Side-chain substitutions at the interface of an antibody Fv with a bacterial acyl carrier protein

A lysine near the N-terminus is the most distinctive residue of this site on a bacterial acyl carrier protein. In the starting complex, its charged tip meets a cluster of acidic antibody side chains, while a second antibody loop rests against it. Every structure and outcome described here is a computed prediction, with no measurement of affinity behind it.

Target sequence: MSKKIFKTIELHGSKSGEISLCNLSNPYGIGSSDILSIGVALKKESGIDWKVHIPYENLKDLITALQEIEKNNT

Starting Fv: VH: QVQLVQSGAEVKKPGSSVKVSCKASGYNFNSFAYSWVRQAPGQGLEWIGGIDLEDNGINYNAKFQGRVTITVDKSTTTAYMELSSLRSEDTAVYFCARSAPFPDFTLMAVWGQGTTVTVSS VL: DIQMTQSPSSLSASVGDRVTITCKASQSIGIYLAWYQQKPGKAPKFLIYAASNRYSGVPDRFSGSGSGTDFTLTISSLQPEDFATYFCQQTYDNSPTFGQGTKLEIK

In silico complex, binder last:
């Protein structure tokens, strides 16, 4: 498995927390498709406290849903 | 308070081995990835190898495969790099480095102070 | 093995200048390129990842661009603390390699 960071975003309201957006290659063994990993560190010192894996096939629908959420709550 | 503190300078003879330590403090040692990088006098940076403590993956630069060993001691939060069969061209400053919070060992976000290793006959 | 070639090897500039350092990969590496700053006798300092993203705490005057094989680090309006050696590094595979470095000196 290979882990590559696309971007980190400061976690709003934290002293040092961050959100990481990462590509995982071979996440389920050699030849498995790449996947997006979204990790959250509540503090940099803790490392990633939890993460979710999002298939890239779902990315368009997730972006659309998040845009609707932003529009309706900001 | 995030720190990587390395062991002191070493003078070695050709054919011997060196083991450099990298003591971590101020953070959760087990959640990160680590790399070792060296720099010969007046030269650039050369990656030696790395370890990902999240998935226990170890990767070595093919140039060093067979004579480098990277280990960790979780109870003392210390990473180690041992290089055997030393030659004069192994004379360099050896750095340890820690990843960002996501354990990608190829991104070296925090660095130790370096350890000078001199190999002379 | 992916070779990284930097240009120029050294340059002289004045405080306030805009400088550009380039880095070329021997094969396409997508956006997987990092930049580091190193001062004499010190460890490298992480600046840029994924070609264009500043790491936490890096001043806005540092910017990166590029993809594929050709990459650029730009420092707008140089400050006295920016005189150092700069290294690019590919992060594309599990055997990262560095460029040879570019020494930025005060004119």
């Amino acid at each position: 498995m290979s882990k590559k960071i696309f971007k980190t975003i400061e976690l709003h309201g934290s002293k040092s927390g961050e959100i990481s957006l990462c590509n995982l290659s071979n996440p389920y063994g050699i030849g498995s498709s790449d996947i997006l990993s979204i990790g959250v560190a509540l503090k940099k010192e803790s490392g990633i406290d939890w993460k979710v894996h999002i298939p890239y096939e779902n990315l368009k629908d997730l972006i659309t849903a998040l845009q609707e959420i932003e529009k309706n709550n900001t | 308070q995030v720190q990587l503190v390395q062991s002191g300078a070493e003078v070695k003879k050709p054919g011997s081995s060196v083991k450099v330590s990298c003591k971590a403090s101020g953070y959760n040692f087990n959640s990160f990835a680590y790399s070792w990088v060296r720099q010969a006098p007046g030269q650039g940076l050369e990656w030696i190898g790395g370890i990902d403590l999240e998935d226990n993956g170890i990767n070595y630069n093919a140039k060093f495969q067979g004579r480098v060993t990277i280990t960790v001691d979780k109870s003392t939060t210390t990473a180690y790099m041992e290089l055997s069969s030393l030659r004069s061209e192994d004379t360099a400053v050896y750095f340890c480095a820690r990843s960002a919070p996501f354990p990608d060992f190829t991104l070296m976000a925090v660095w130790g102070q370096g350890t000078t290793v001199t190999v002379s006959s | 093995d992916i070779q990284m070639t930097q240009s120029p090897s050294s340059l002289s500039a004045s405080v306030g200048d805009r400088v550009t350092i380039t880095c070329k990969a021997s094969q396409s590496i997508g956006i997987y390129l990092a930049w580091y700053q190193q001062k004499p006798g010190k460890a490298p300092k992480f600046l840029i990842y994924a070609a264009s993203n500043r790491y936490s705490g890096v001043p806005d005057r540092f910017s990166g661009s590029g993809s594929g094989t050709d990459f650029t680090l730009t420092i707008s309006s140089l400050q006295p603390e920016d005189f150092a050696t700069y290294f690019c590094q590919q992060t594309y595979d599990n055997s990262p390699t560095f460029g040879q470095g570019t020494k930025l000196e005060i004119k």

Antibody residues carry the prefix VH or VL, and residues without a prefix belong to the target. Numbering is sequential along each chain and follows no antibody scheme.

At the start, the lysine, K3, forms salt bridges with VH D52, VH E54 and VH D55 of CDR-H2, and VH E54 also pairs with K51. CDR-H3 lays VH F102 across the face of the target's strands, and CDR-H1 covers the stretch from E45 to G47. The light chain runs along the strand from S2 to T8. Each candidate is made from, and compared with, the baseline, meaning the best design so far.

(1) VH F102N, in CDR-H3, scores about level with the baseline. The phenylalanine covers K3, I5, S20, C22, L24, S37, I48 and K51. Asparagine reaches only I5, S20 and I48, but adds a hydrogen bond to S20. That bond may offset the lost packing on a patch that mixes polar and nonpolar groups. The substitution is not kept.

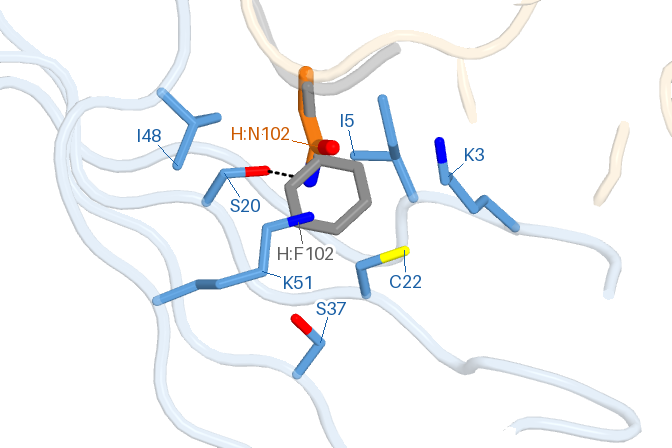
VH F102N, with the old side chain in gray, the new one in orange, and target residues including I5, S20 and I48 in blue. These views use one predicted model apiece and draw its polar contacts as dashes; only those that persist from model to model count as bonds in the text.

(2) With VL A50M, in CDR-L2, the modelled interaction gets much weaker. The alanine's methyl group sits against F6, and the methionine candidate cannot be placed reliably on the target. A plausible inference is that the space beside F6 is too tight for a long side chain, even a hydrophobic one. Alanine stays.

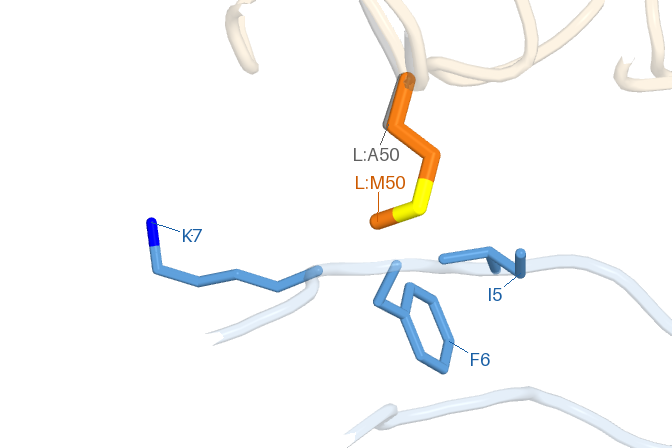
VL A50M, superimposed on the baseline pose beside target I5, F6 and K7.

(3) VL N94Q, in CDR-L3, leaves predicted binding essentially unchanged. Asparagine hydrogen-bonds to S2, whereas glutamine, one methylene longer, simply lies against it. The bond at this end of the strand appears to be worth little more than the contact that replaces it, and the baseline stands.

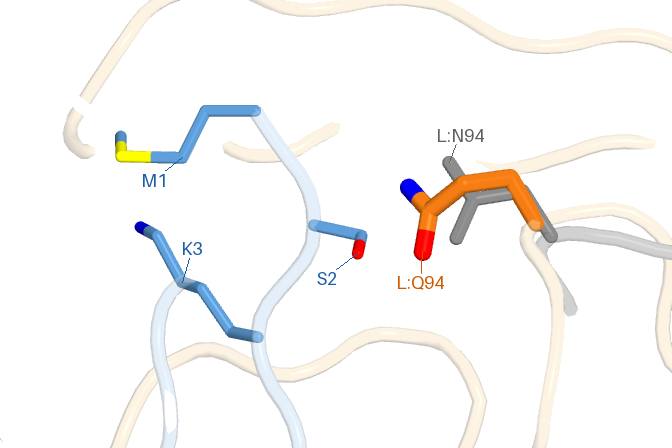
VL N94Q near target M1, S2 and K3.

(4) The CDR-H2 candidate VH D52L is expected to be a far weaker binder. Aspartate forms a salt bridge with K3, which leucine, similarly branched but uncharged, cannot make. No dependable binding arrangement emerges for this candidate. The result suggests that the carboxylate matters even with other acidic residues nearby, and aspartate is retained.

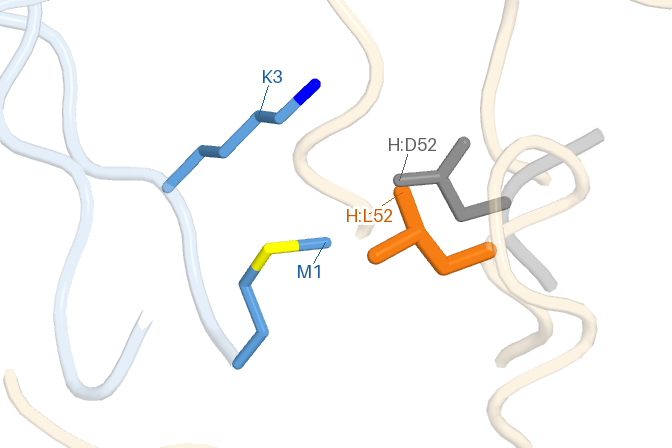
VH D52L beside target M1 and K3.

(5) VL Y32W, in CDR-L1, scores above the baseline. Tyrosine rests on K4 alone, while tryptophan extends over K4, I5 and F6. The broader indole ring probably buries more of this strand, enough to outweigh the loss of a hydrogen bond between VL N53 and K7. This candidate becomes the baseline.

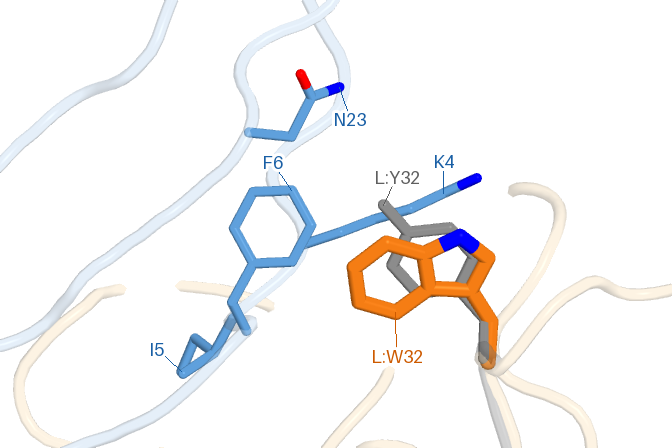
VL Y32W with target K4, I5, F6 and N23.

(6) VH S31K, in CDR-H1, makes no appreciable difference to the modelled interaction. In the current baseline the serine only grazes S46 and G47, whereas lysine reaches the backbone of I48 and hydrogen-bonds to it. The cost of ordering a long, flexible side chain may cancel the benefit. The baseline is unchanged.

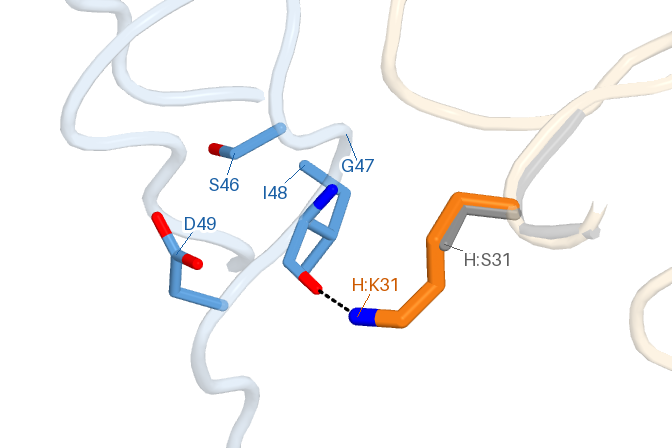
VH S31K alongside target S46, G47, I48 and D49.

(7) VH Y27H, also in CDR-H1, scores on a par with the baseline. Either ring lies against E45, and the histidine candidate adds a contact between VH F32 and S46. The contact with E45 does not seem to require tyrosine in particular, but the substitution is not carried forward.

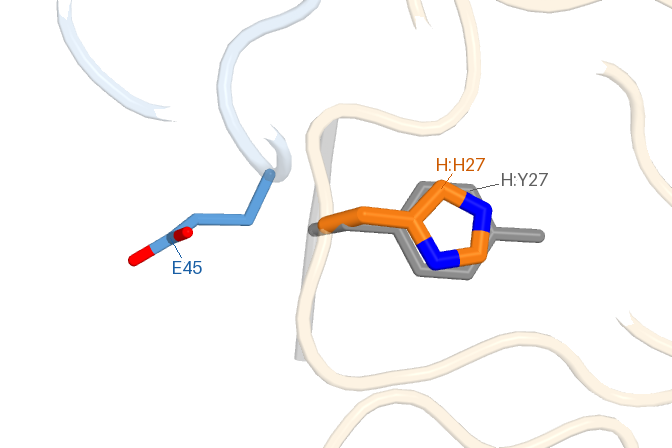
VH Y27H next to target E45.

(8) VL W32H scores far below the baseline. Histidine keeps the contact with F6 but gives up K4 and I5. Backbone hydrogen bonds linking VL N53 to F6 and VL Y92 to K4 also disappear. New contacts of VL Y49 with T8, VL N53 with K7 and VL N94 with K4 do not compensate. Together with the tyrosine result, this suggests that a large ring helps seat the light chain along the strand. Tryptophan stays.

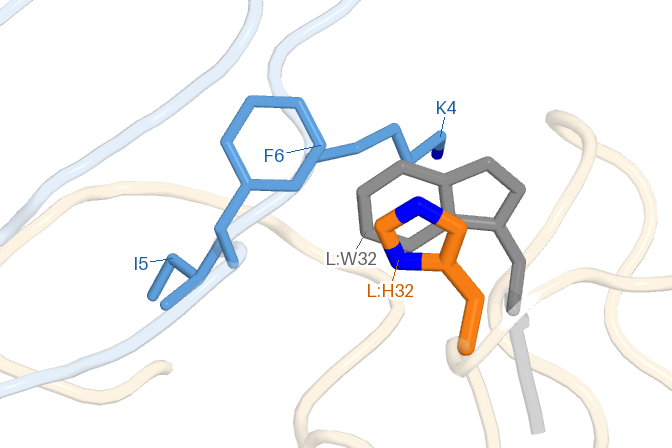
VL W32H against target K4, I5 and F6.

(9) VH F32E, in CDR-H1, makes the modelled interaction much weaker. Phenylalanine lies over E45 and G47, and with glutamate the placement of the Fv becomes uncertain. The substitution removes a flat packing surface and would bring a negative charge close to E45, either of which could account for the decline. It is discarded.

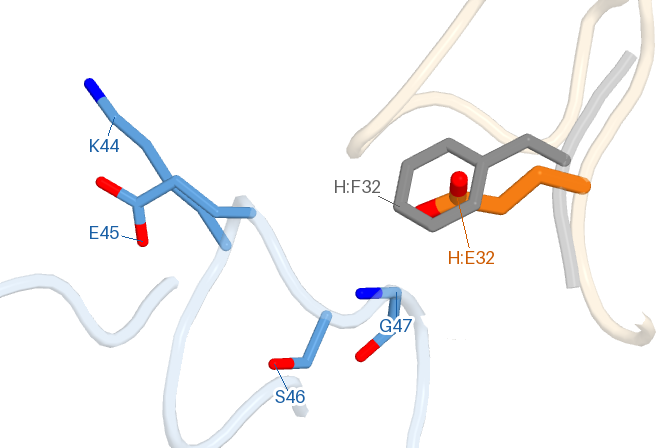
VH F32E with target K44, E45, S46 and G47.

(10) The double substitution VL Y49S/T91E is expected to give a far weaker binder. The framework residue VL Y49 rests on I5 and K7 and hydrogen-bonds to both the backbone and the side chain of T8. VL T91, in CDR-L3, only brushes K4. The candidate yields no trustworthy model of the complex. Loss of the tyrosine is a plausible cause, but the pair cannot separate that from a poorly accommodated glutamate. Neither substitution is kept.

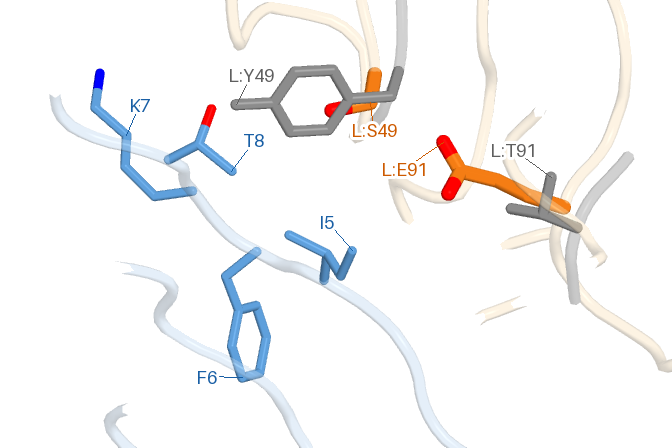
VL Y49S/T91E with target I5, F6, K7 and T8.

(11) With VH S31K/F102Y, the modelled interaction gets stronger. Lysine replaces the serine's glancing contacts with packing against S46 and a hydrogen bond to the I48 backbone. Tyrosine preserves the whole footprint of the phenylalanine, extends it to G39 and hydrogen-bonds to S37, although VH P101 loses touch with G47. Because VH S31K alone is neutral on this same baseline, the gain probably comes from the tyrosine, by itself or in concert with the lysine. Its ring and hydroxyl seem well matched to a hydrophobic patch studded with serines. Both substitutions enter the baseline.

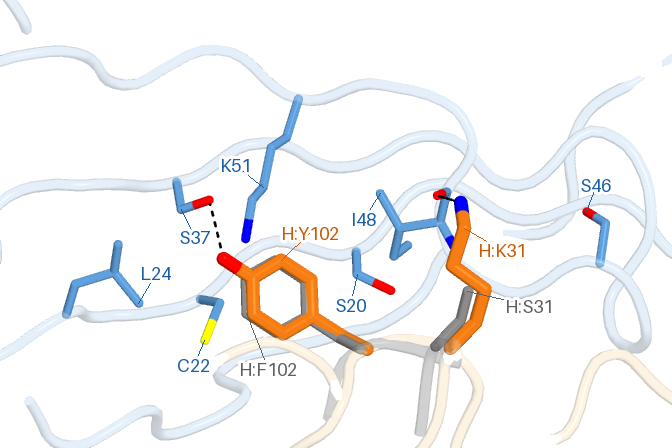
VH S31K/F102Y among target residues including S20, S37, S46 and I48.

(12) VH P103Y, in CDR-H3, falls far below the baseline in score. Both side chains make only marginal contact with K3, so the differences lie elsewhere: VH D55 loses its salt bridge to K3, and VH Y102 no longer packs against S20 or S37. A new contact between VH V2 and E45 does not make up for this. Proline restricts the backbone and probably holds the loop in a shape that positions its neighbours. It is retained.

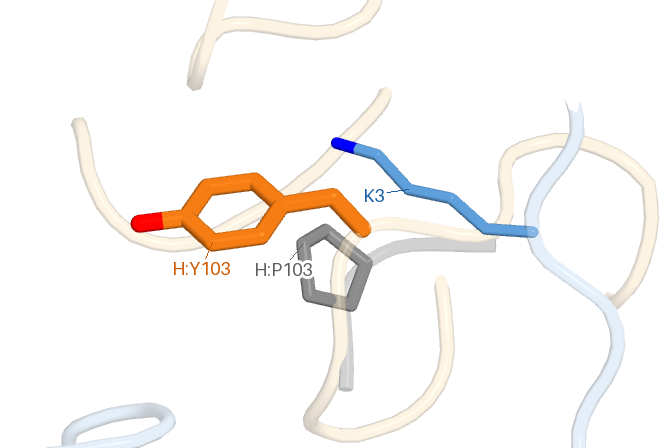
VH P103Y near target K3.

(13) VH G26D/Y27V, in CDR-H1, is predicted to bind about as well as the baseline. Aspartate, like glycine, scarcely reaches E45, and valine takes over the tyrosine's contact with it. Elsewhere, VH F32 meets S46, VH P101 regains G47 and VH D104 hydrogen-bonds to the I5 backbone, with no net benefit. This edge of the interface appears tolerant, and the pair is not adopted.

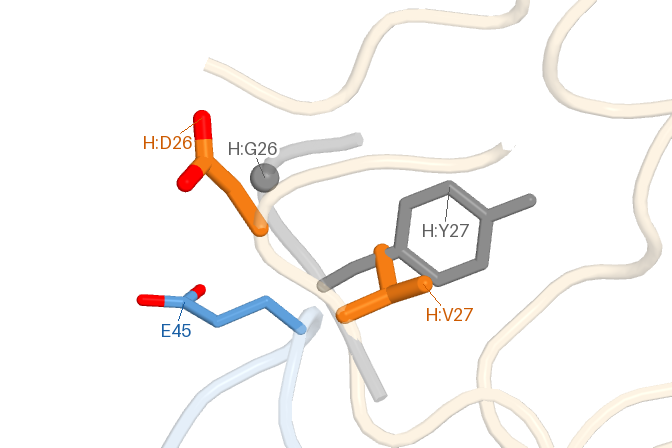
VH G26D/Y27V beside target E45.

(14) VH F32Y/Y102F scores below the baseline. The new VH Y32 keeps the contact with G47 and adds a hydrogen bond to the K44 backbone, while VH F102 forfeits the bond to S37 and the contact with G39. In addition, VH K31 gains G47 and VL A50 loses F6. The decline is consistent with a useful hydroxyl at VH 102, though VH F32Y is not tested alone and may contribute. The baseline holds.

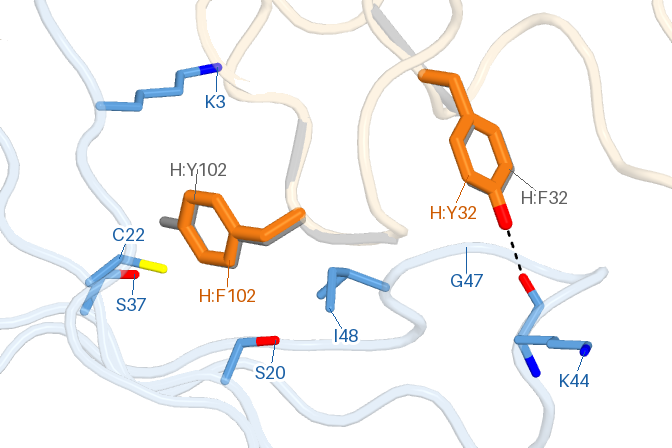
VH F32Y/Y102F with target residues including S20, S37, K44 and G47.

(15) VH D52W is expected to be a much weaker binder. Tryptophan trades the salt bridge to K3 for faint contact with M1 and K3, and VH E54 loses its salt bridges to K3 and K51 as well. Bulk may disturb the acidic loop, but since the smaller leucine also fares badly, the missing carboxylate is the simpler common explanation. Aspartate again stays.

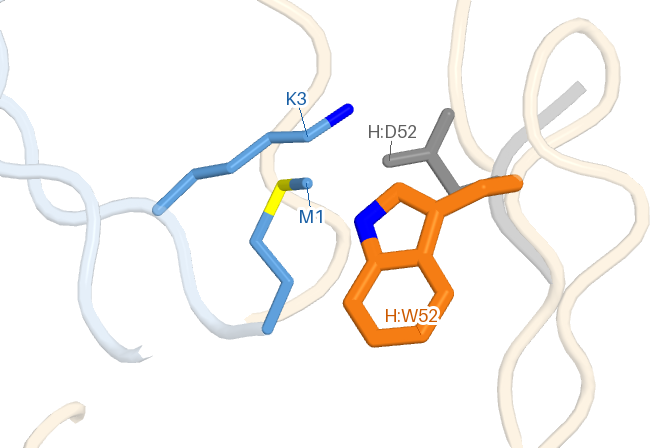
VH D52W beside target M1 and K3.

(16) VL Y55D, in CDR-L2, strengthens the modelled interaction. Neither residue makes a stable contact with the target, and the candidate loses both the packing of VH D104 against I5 and the hydrogen bond from VL S56 to K44. The contacts therefore do not explain the gain. Longer-range attraction between the added negative charge and this lysine-rich surface is one possibility. The substitution joins the baseline.

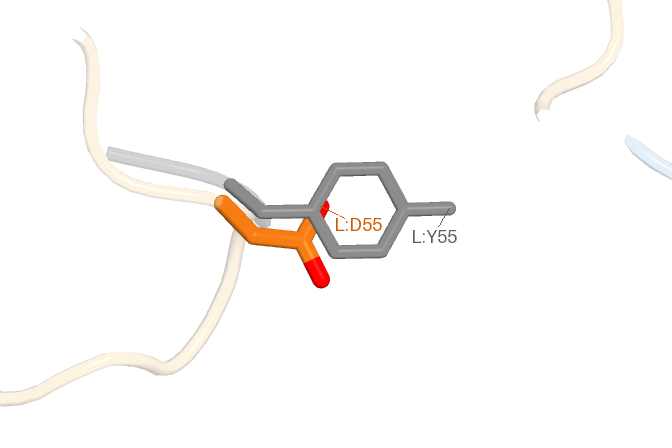
VL Y55D, with no target residue close enough to be drawn.

(17) VH Y102D scores below the baseline. Aspartate forms a salt bridge with K3, hydrogen-bonds to S20 and still touches I48, but it gives up most of the tyrosine's footprint and the bond to S37. Meanwhile, K3 loses its salt bridges with VH D52 and VH D55 and its contact with VH D104. The new carboxylate seems to compete for a lysine that is already well paired. Tyrosine is kept.

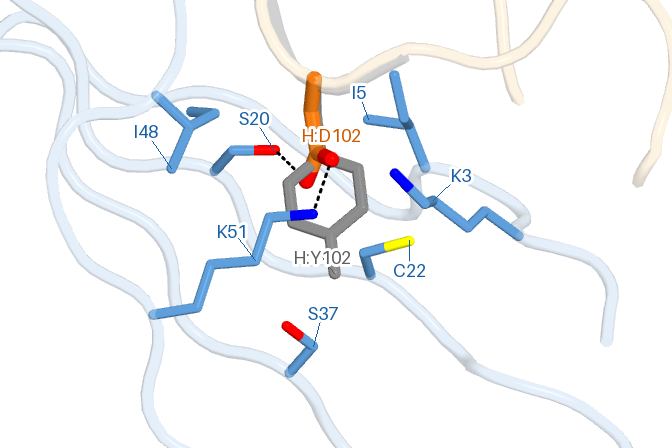
VH Y102D among target residues including K3, S20, S37 and I48.

(18) With VH D104K, in CDR-H3, predicted binding becomes far weaker. The aspartate lies against K3, and the lysine candidate finds no well-defined position on the target. Reversing the charge so near K3 and K4 probably introduces repulsion, although the longer side chain may also fit poorly. The substitution is dropped.

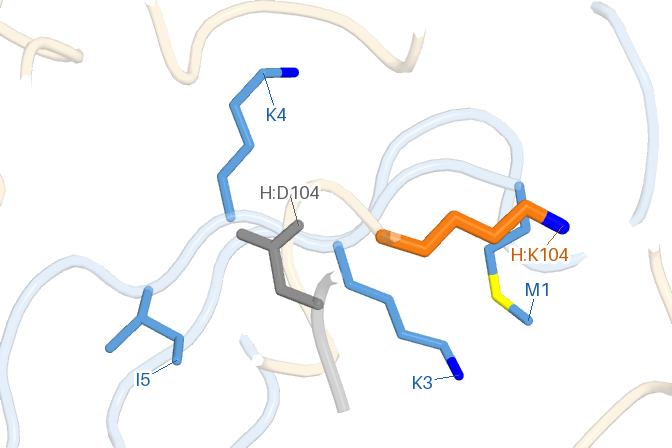
VH D104K, superimposed on the baseline pose beside target M1, K3, K4 and I5.

The best design overall is candidate 16, which carries VH S31K/F102Y and VL Y32W/Y55D. It scores far above the starting Fv, and its interface is predicted with confidence.

Final Fv: VH: QVQLVQSGAEVKKPGSSVKVSCKASGYNFNKFAYSWVRQAPGQGLEWIGGIDLEDNGINYNAKFQGRVTITVDKSTTTAYMELSSLRSEDTAVYFCARSAPYPDFTLMAVWGQGTTVTVSS VL: DIQMTQSPSSLSASVGDRVTITCKASQSIGIWLAWYQQKPGKAPKFLIYAASNRDSGVPDRFSGSGSGTDFTLTISSLQPEDFATYFCQQTYDNSPTFGQGTKLEIK

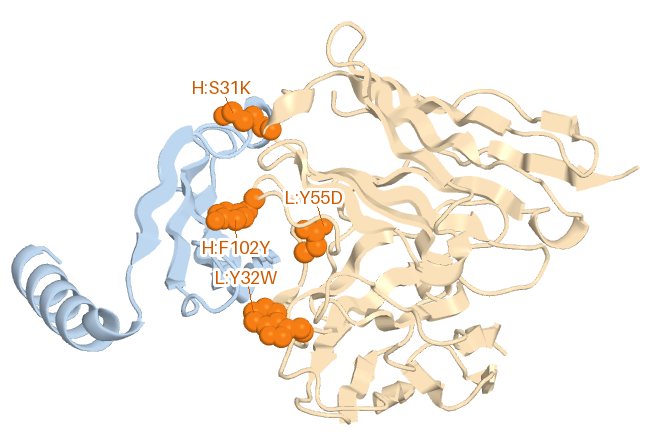
The whole final complex, with the target in pale blue, the Fv in pale orange and the side chains that differ from the start as orange spheres.

Against this target, the predictions favor acidic side chains around K3 and broad aromatic rings on the strands. VH D52, VH E54 and VH D55 supply the salt bridges, with VH D104 alongside. Tyrosine is preferred at VH 102, where it covers I5, C22, L24 and I48 while bonding to S37, and tryptophan at VL 32, where it spans K4 to F6. The models also favor keeping phenylalanine at VH 32, proline at VH 103, a small residue at VL 50 and, on the evidence of a paired substitution, tyrosine at VL 49. Aspartate is favored at VL 55 despite making no steady contact.

VH 26, VH 27, VH 31 and VL 94 tolerate the substitutions tried, and an extra hydrogen bond at the rim need not raise predicted affinity. The changes to avoid are hydrophobic replacements for VH D52, positive charge at VH 104, acidic residues at VH 32 or VH 102, a small ring at VL 32, and added bulk at VL 50 or VH 103.